# Side-chain swaps in a minibinder for methyltransferase-like protein 5

The target is methyltransferase-like protein 5 from Acidianus, possibly a single domain of it.

Target sequence: MADLGCGTGRFCAAASFLGAYCACIEIDNESITLAKKVFKELGIDADFINADVEYFHSQSKFDTIIENPPFGVKRKGYDLIFLNSALDLSNDVVYSIHKSNEKSEEIIKNIARKKGFSSEVITTNFEIGYYYPWHKNNIHKFLVDIYLFKKIA

Starting binder sequence: NKKEELKKKREELKEENKEILSQIESGKISDEEAIKKASSFFAKYRKLASEEGKVIHIDIEYLPLLIIMGLLLIQ

Predicted starting complex, target first:
């Protein structure tokens, strides 16, 4: 499986506890350096690829892709660039985490459908401040839509 | 019968997921305990999917627990 824009490798670490082998694709070399250190301490083996997700190409597809596009202030369509890459790189399942937004939901589902994926979505009502201490005072910023895309056979 | 046993196990897993999330949200368990409970849950989940003859993927209702596990593993 692969984690596109994996940061410090949180999802790869969780996946490894489930018995999966994970490729962590991240543009920020400092994040990769920290991830490698943490993974060594946890006893987890993974592939780390310093690359820009927008231009990342692989001859082999992955059975499972996880992605959490950057939130924050950004130009329109950057989260959709990550989504398109994930759907192109998967031959079965994509898990995608997006900022909760009703307008984006329809766009996201349409992109997945055009690439031959079915969609399920849930919106988390969790207070994310516990899991992101530096965001405790801005909990609404972490209300997210979690998507499950499955390739239609 | 075997099909009814598997259905009962799946319902038990649904309740276990809710209980773990509740314990984490309330602060009743430590981060280490939460990681252990989530790992045990997903081990049972994978075993059940294998017994059902299904392709093993995480149903969407369990993704919040998977996400939390990742956050707790690397802070």
């Amino acid at each position: 499986m692969a984690d596109l824009g994996c940061g410090t490798g949180r999802f790869c670490a969780a996946a490894s506890f489930l018995g999966a082998y994970c490729a962590c694709i991240e543009i920020d070399n400092e994040s990769i350096t920290l991830a490698k250190k943490v993974f060594k301490e946890l006893g987890i083996d993974a592939d780390f690829i310093n690359a820009d997700v927008e231009y990342f190409h692989s001859q082999s597809k992955f059975d499972t892709i996880i992605e959490n596009p950057p939130f924050g202030v950004k130009r329109k369509g950057y989260d959709l660039i990550f989504l398109n890459s994930a759907l192109d790189l998967s031959n079965d399942v994509v898990y995608s985490i997006h900022k909760s937004n009703e307008k984006s939901e329809e766009i996201i589902k349409n992109i997945a459908r055009k690439k031959g994926f079915s969609s399920e979505v849930i919106t988390t009502n969790f207070e994310i401040g516990y899991y992101y201490p530096w965001h405790k005072n801005n909990i609404h910023k972490f209300l997210v839509d979690i998507y499950l895309f499955k390739k239609i056979a | 019968n075997k099909k009814e046993e598997l259905k009962k196990k799946r319902e038990e897993l649904k309740e276990e997921n809710k209980e773990i999330l509740s314990q984490i949200e309330s602060g009743k368990i430590s981060d280490e305990e939460a990681i252990k409970k989530a790992s045990s849950f997903f081990a049972k989940y994978r075993k059940l999917a294998s017994e059902e003859g299904k392709v093993i993927h995480i149903d969407i209702e369990y993704l919040p627990l998977l996400i939390i596990m990742g956050l707790l593993l690397i802070q």

All structures and effects described here are predictions from a structural model, plausible but not verified by measurement.

## Step 1: I24A + L73T

What happens when the binder's Ile24, in helix 1, and Leu73, in helix 3, both get smaller?

Result: The variant is predicted to bind far worse than the starting design, which remains the reference, or best design so far. The model finds no reliable placement for it. Ile24 has no lasting contact to lose, whereas Leu73 covers the target's Ala13, Ala14 and Phe17. A short, polar threonine probably suits that nonpolar patch poorly.

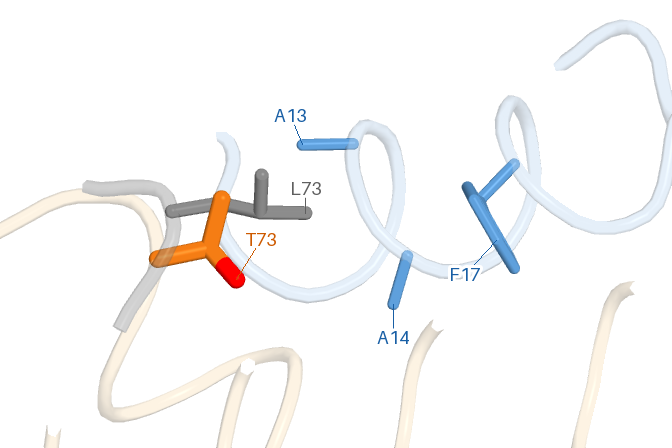
L73T beside target Ala13, Ala14 and Phe17, with the old side chain in gray, the new one in orange and target residues in blue. In every panel, a dashed line is a polar contact in that particular model; the text follows the consensus of the predictions, so the two can differ.

## Step 2: F42L + R46M + I67T

How does the binder respond to two swaps in helix 2 and a threonine in helix 3?

Result: These swaps are predicted to be very damaging, and leave the binding position uncertain. In the reference, Phe42 and Arg46 lean on target Leu18, and Arg46 hydrogen-bonds to its backbone, which a methionine side chain cannot do. Thr67 would bring a hydroxyl among the target's hydrophobic Phe11, Ile97 and Ile146. Either change could contribute.

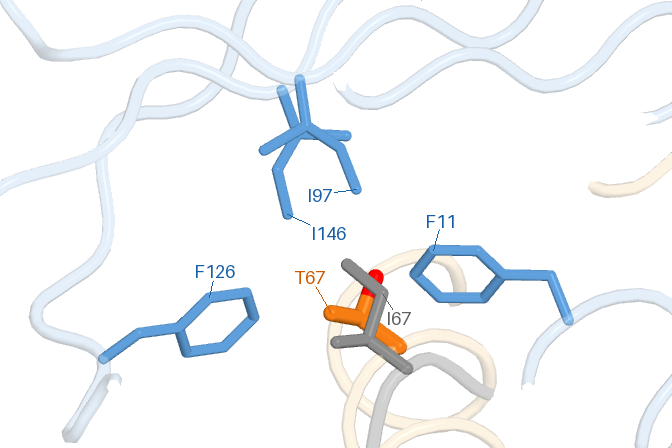
I67T with target Phe11, Ile97, Phe126 and Ile146.

## Step 3: I60L + M69F

What comes of exchanging two hydrophobic residues in helix 3 for other hydrophobic ones?

Result: The pair is predicted to strengthen binding, and this design becomes the reference. Leu60 keeps isoleucine's contacts with target Glu120, Val121, Ile122, Tyr147 and Leu148, and adds Ile146. Phe69 reaches target Ala14 as well as the Phe17 that methionine touches. Fuller coverage of both patches may outweigh the contacts lost at binder Pro64, Ile67 and Ile74.

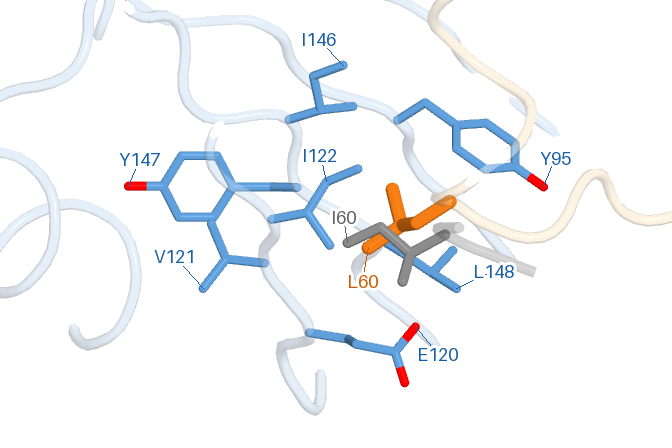
I60L among target strand residues including Ile122, Ile146 and Leu148.

## Step 4: L60K + L71F + L72E

Can helix 3 take two charged residues and another aromatic ring?

Result: Binding is predicted to weaken sharply, with no dependable bound arrangement. Lys60 would put a charge where leucine meets mostly hydrophobic target side chains, a likely cost even with target Glu120 nearby. Phe71 alters a contact with target Arg10, while Glu72 replaces a leucine with no regular partner. The reference is unchanged.

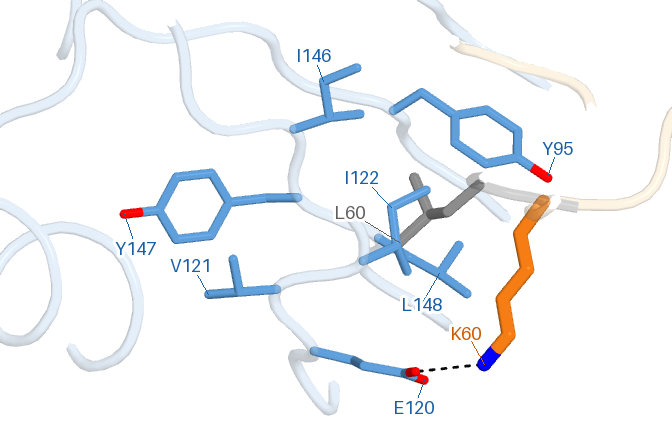
L60K with target Glu120, Ile122, Ile146 and Leu148.

## Step 5: I68S + Q75A

What do smaller residues do in helix 3 and at the binder's C-terminus?

Result: This design is predicted to bind worse and is set aside. The contacts do not explain why. Neither Ile68 nor Ser68 holds on to the target, and Ala75, like glutamine, only grazes target Arg10, now with Pro133. Serine's weaker preference for helices is one possible factor.

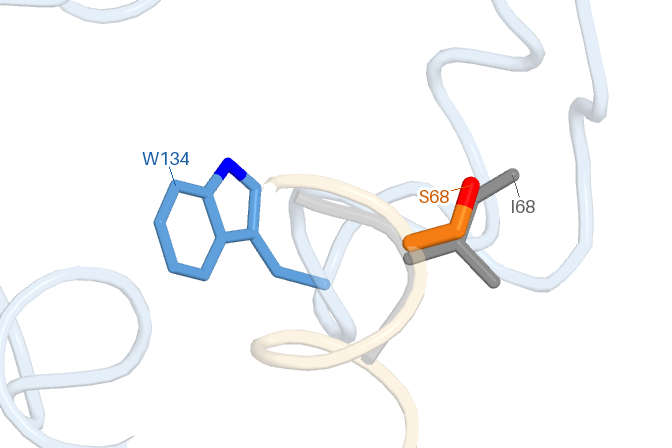
I68S near target Trp134.

## Step 6: I24V + F69V + G70L

What if valines go into helices 1 and 3, and the glycine in helix 3 becomes leucine?

Result: The model predicts far worse binding and cannot settle on a complex. Valine is probably too short to replace the Phe69 ring against target Ala14 and Phe17. Gly70 lies just within reach of target Arg10 and Ala14, so a leucine there may crowd the surface. Ile24 has no stable contact to give up.

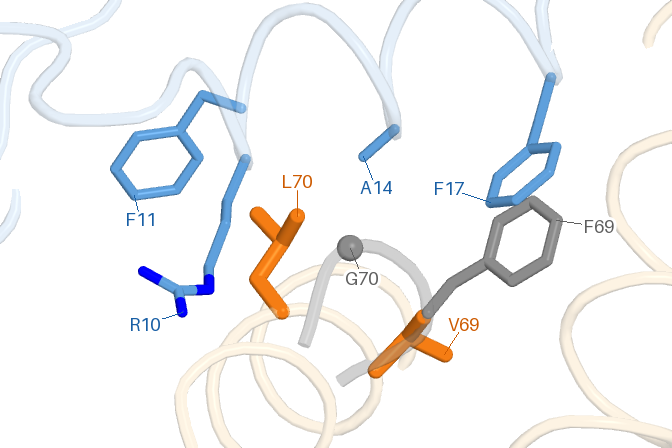
G70L and F69V with target Arg10, Phe11, Ala14 and Phe17.

## Step 7: I58L + I68V + L71Q

How does the binder fare with a leucine in the loop before helix 3, and a valine and glutamine in that helix?

Result: Together they are predicted to be advantageous, giving a new reference. Leu58 preserves the contact with target Leu18 and the backbone hydrogen bond to Tyr95. Val68 meets target Phe126, where isoleucine has no steady partner. Gln71 trades leucine's packing against target Arg10 for light touches on Arg10, Phe126, Ile128, Tyr131 and Tyr132. A polar residue may suit this edge of the site, though no swap can be credited alone.

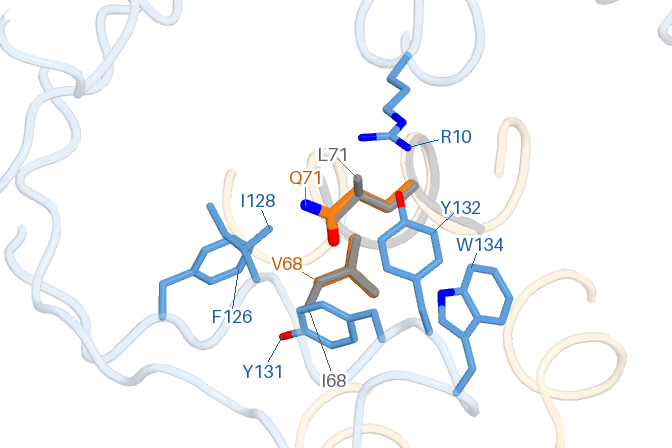
L71Q and I68V near target Arg10, Phe126, Tyr131 and Tyr132.

## Step 8: E61Y + I67T + I74R

What follows from a tyrosine and a threonine in helix 3, plus an arginine in the binder's tail?

Result: The combination is predicted to be highly damaging, and no trustworthy pose emerges. Glu61 only brushes target Ile122, but the other two positions are well engaged. Ile67 lies against target Phe11, Ile97 and Phe126. Ile74 nestles among target Thr8, Gly9, Arg10, Ala13, Val38 and Phe39, where a long, positive arginine probably fits badly.

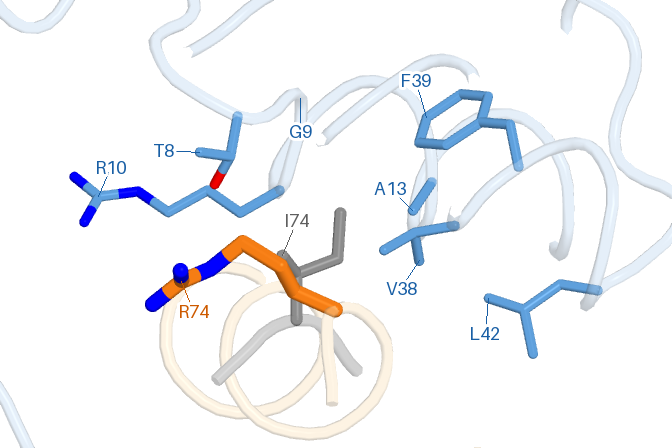
I74R with target Thr8, Arg10, Ala13, Val38 and Phe39.

## Step 9: E25F + H57K + L63N

What is the effect of phenylalanine in helix 1, lysine in the loop before helix 3 and asparagine within that helix?

Result: This variant is predicted to bind much worse, and its placement is unreliable. His57 hydrogen-bonds to target Asp92 and rests on Val93, a geometry lysine may not reproduce despite its complementary charge. Asn63 would put a polar amide where leucine meets target Tyr95 and Ile146. Glu25 has no consistent target contact.

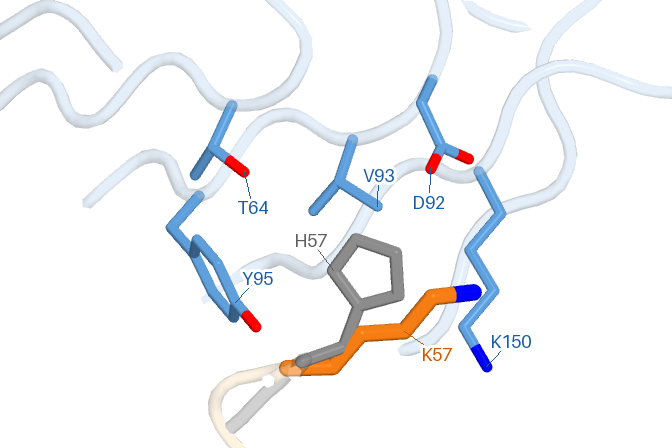
H57K, with the variant laid onto the earlier design's pose, near target Asp92, Val93 and Tyr95.

## Step 10: E25Y + S39T + L66W

What happens when each of the binder's helices receives a larger side chain?

Result: The swaps are predicted to weaken binding, so the reference stays. Trp66 extends leucine's contact with target Ala14 to Phe11, Ala15 and the target's own Ile66. Tyr25 picks up target Phe126, and Thr39 keeps serine's contact with Phe17. Binder Arg46 loses target Gly19, but the contacts give no clear cause. Touching more of the target does not guarantee a better prediction.

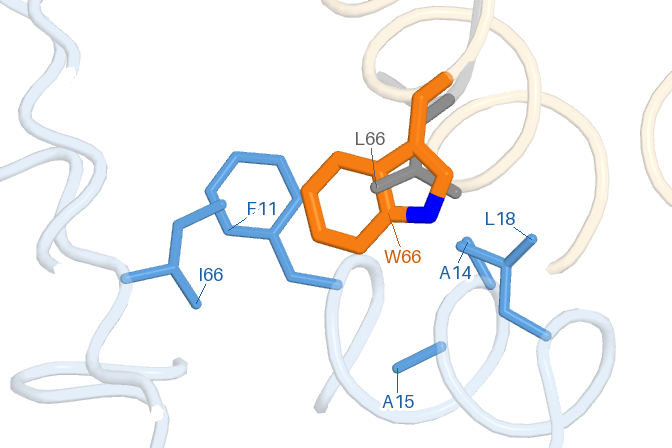
L66W with target Phe11, Ala14, Ala15, Leu18 and Ile66.

## Step 11: I24V + E25K + L60Y

How do two swaps in helix 1 combine with a tyrosine near the start of helix 3?

Result: Far worse binding is predicted, and the binder shifts on the target. Positions 24 and 25 make no lasting contact before or after. Tyr60 keeps target Leu148 and gains Tyr95, but gives up leucine's hold on Glu120, Val121, Ile122 and Ile146. This suggests the ring is too bulky for the spot leucine occupies.

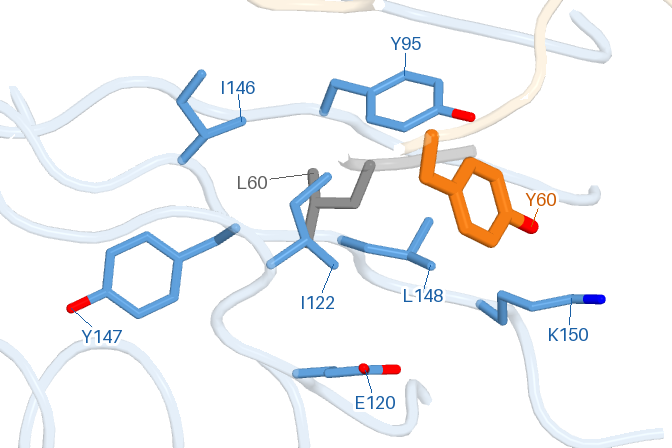
L60Y with target Tyr95, Ile122, Ile146 and Leu148.

## Step 12: E25L + R46N + L73I

What do leucine in helix 1, asparagine in helix 2 and isoleucine in helix 3 do together?

Result: They are predicted to weaken binding greatly. Leu25 gains target Phe126. Asn46 loses arginine's contact with target Gly19 but hydrogen-bonds to the backbone of Phe17 and Leu18. Ile73 retains target Ala13 and Phe17, yet its neighbor Ile74 slips off Thr8 and Gly9. Isoleucine's branch near the backbone may unsettle the tail, although these modest changes do not fully explain so large a drop.

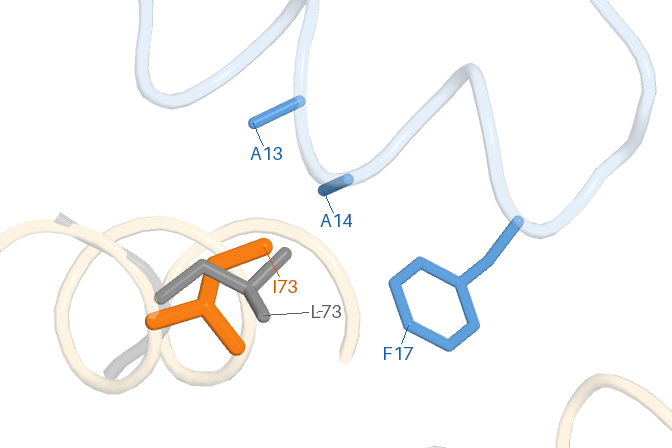
L73I with target Ala13, Ala14 and Phe17.

## Step 13: S39K + F42M + L63M

What comes of placing long, flexible side chains in helices 2 and 3?

Result: The design is predicted to bind better and takes over as the reference. Met42 spans target Phe17 and Leu18, where phenylalanine reaches only Leu18. Lys39 keeps serine's contact with Phe17, perhaps through its nonpolar stem, and Met63 keeps leucine's partners, target Tyr95 and Ile146. Flexible chains may mold better to these surfaces, but their separate shares are unknown.

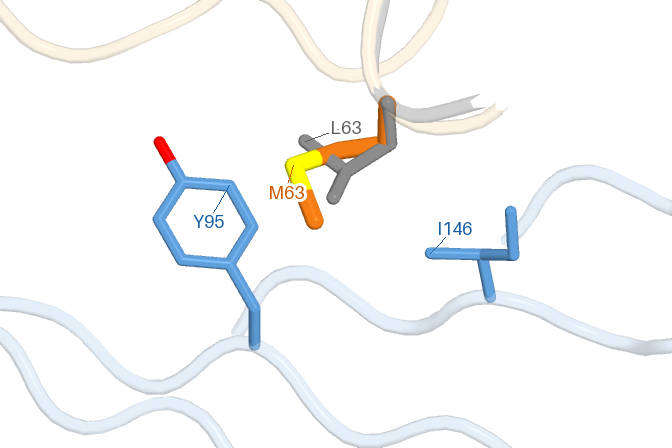
L63M against target Tyr95 and Ile146.

## Step 14: Y62F + V68I

Does it matter if helix 3 loses a hydroxyl at one position and gains a carbon at another?

Result: Both swaps together are predicted to be tolerated, with about equal binding, and the reference is kept. Position 62 stays clear of the target with either ring. Val68 contacts target Tyr131 in this reference, while Ile68 contacts Phe126, so one aromatic partner appears to substitute for another.

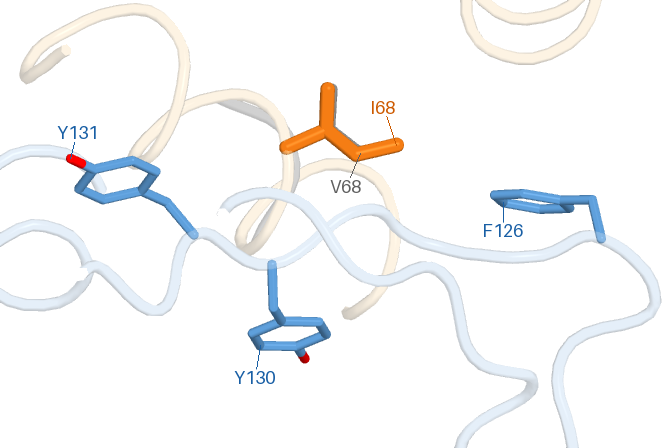
V68I with target Phe126, Tyr130 and Tyr131.

## Step 15: Y62F + P64K

What if Phe62 is paired with a lysine in place of the proline in helix 3?

Result: Predicted binding is essentially unchanged, so neither swap is carried forward. Phe62 again has no steady partner. Pro64 rests on target Ile122, Thr124 and Ile146, whereas Lys64 lies along Thr124 and Phe126 and hydrogen-bonds to the backbone of Asn125. The new interactions plausibly offset those lost.

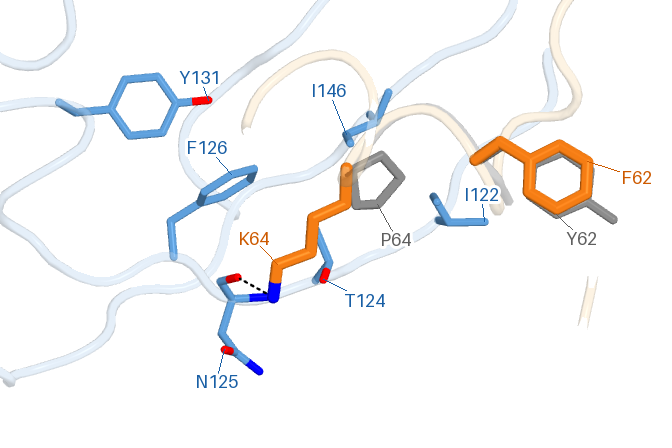
P64K and Y62F, with target Ile122, Thr124, Asn125 and Phe126.

## Step 16: P64L + L73I + I74M

How does the binder take three nonpolar replacements across helix 3 and the tail?

Result: The set is predicted to be severely damaging. Leu64 keeps proline's contacts and adds target Phe126, but Ile73 lets go of Ala14. Met74 loses target Gly9 and the backbone hydrogen bond to Arg10. The tail seems to need a particular shape as well as hydrophobicity, though Leu64 cannot be ruled out as a cause.

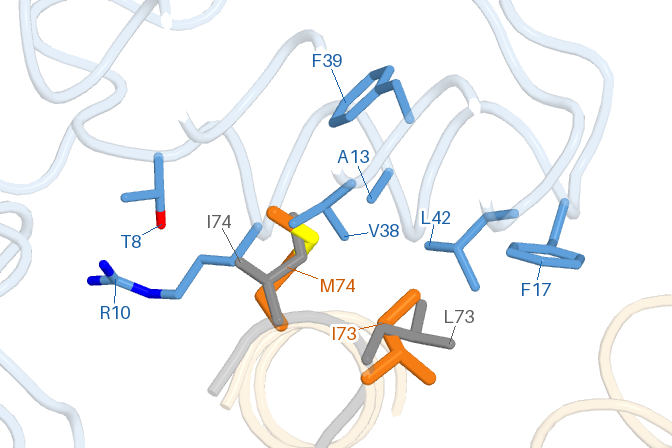
I74M and L73I with target Arg10, Ala13, Phe17, Val38 and Phe39.

## Step 17: R46P + L60N + F69M

What happens with proline in helix 2, and asparagine and the original methionine in helix 3?

Result: The variant is predicted to bind far worse, with no convincing docked position. Proline may distort the helix where Arg46 meets target Leu18 and Gly19. Asn60 would set a polar group against target Ile122, Ile146 and Leu148. Met69 removes the ring from target Ala14 and Phe17, but the starting design docks with that methionine, making it a less likely sole cause.

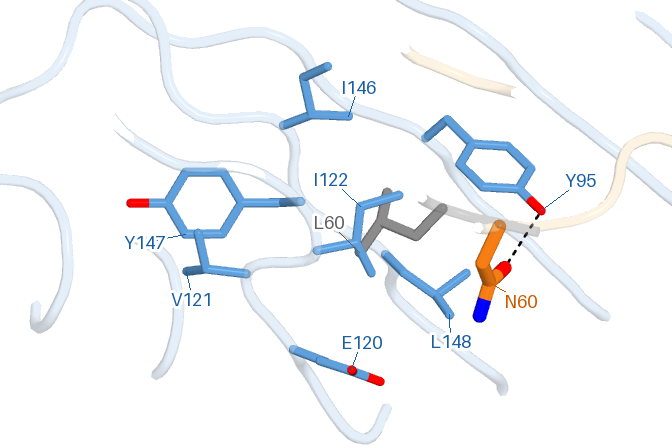
L60N with target Ile122, Ile146, Tyr147 and Leu148.

## Step 18: I24A + V68I + L73N

What does alanine in helix 1 do alongside isoleucine and asparagine in helix 3?

Result: A large loss of binding is predicted. Asn73 abandons leucine's contacts with target Ala13, Ala14 and Phe17, and binder His57 loses its hydrogen bond to Asp92. In this reference Ile24 touches target Tyr130 and bonds to it through the backbone; Ala24 meets Phe126 instead, as does Ile68. Since V68I is tolerated in step 14, suspicion falls on the other swaps, especially the polar Asn73.

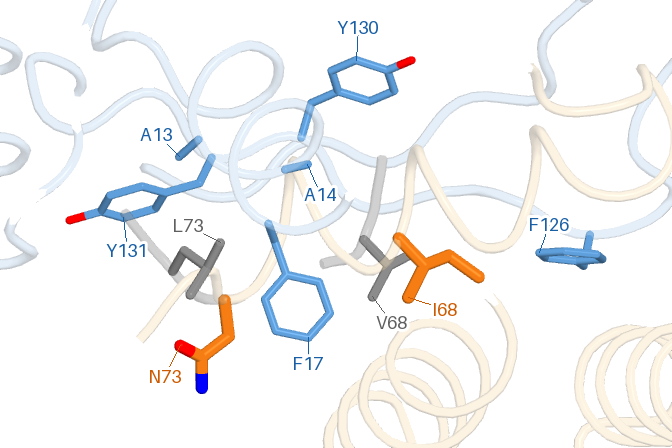
L73N and V68I with target Ala13, Ala14, Phe17, Phe126 and Tyr131.

## Step 19: P64Y + V68A + Q71H

How does helix 3 fare with two new rings and an alanine between them?

Result: These swaps are predicted to weaken binding and are not kept. Tyr64 adds target Phe126 to proline's contacts. Ala68 and His71 both leave target Tyr131 for Trp134, and His71 also meets Tyr132 and hydrogen-bonds to Arg10. The many new contacts offer no obvious reason for the decline.

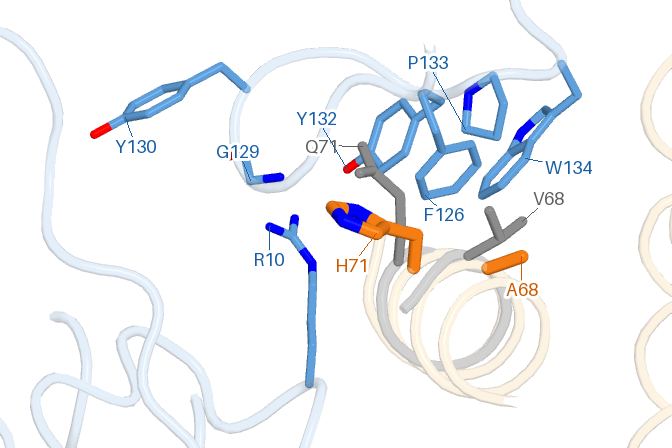
Q71H and V68A with target Arg10, Tyr132, Pro133 and Trp134.

## The final design

The best design overall is the reference from step 13, carrying S39K + F42M + I58L + I60L + L63M + I68V + M69F + L71Q. It is predicted to bind far better than the starting design, and its interface is modelled with confidence.

Final binder sequence: NKKEELKKKREELKEENKEILSQIESGKISDEEAIKKAKSFMAKYRKLASEEGKVIHLDLEYMPLLIVFGQLLIQ

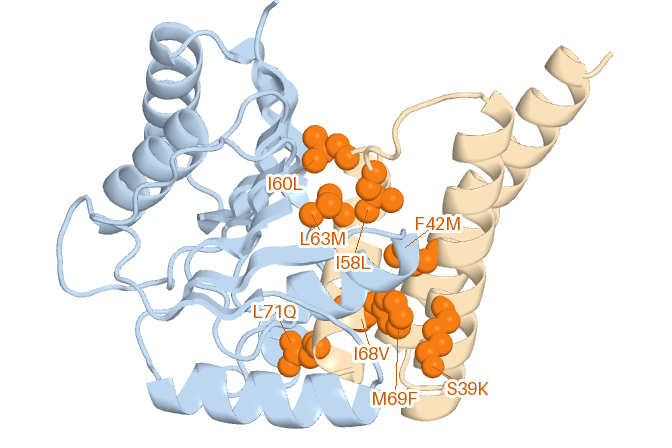
The final complex, with the target in pale blue, the binder in pale orange and side chains that differ from the start as orange spheres.

## What this target wants from a binder

The predictions favor a well-fitted hydrophobic face on binder helix 3, though every step combines swaps, so preferences at single positions are inferences. Position 60 suits a medium aliphatic residue such as leucine against target Ile122, Ile146 and Leu148. Met63 covers target Tyr95 and Ile146, and Ile67 meets Phe11 and Ile97. Binder Leu66, Phe69 and Leu73 together cover target Ala13, Ala14 and Phe17.

On either side of that helix, the predictions favor keeping the binder's loop anchors: His57 bonded to target Asp92, the Leu58 backbone bonded to Tyr95, and Ile74 tucked beside Val38 and Phe39 with its backbone bonded to Arg10. From helix 2, the long side chains of Lys39, Met42 and Arg46 reach the target's Phe17 to Gly19 stretch.

There appears to be more freedom at the edges, with tyrosine or phenylalanine at binder position 62, proline or lysine at 64, valine or isoleucine at 68, and polar glutamine at 71. The predictions argue against polar or charged residues at 60, 63, 67, 73 and 74, and against added bulk at 60, 66 or 70. Every variant that replaces Arg46, Leu73 or Ile74 is predicted to bind far worse, even when the swap looks conservative.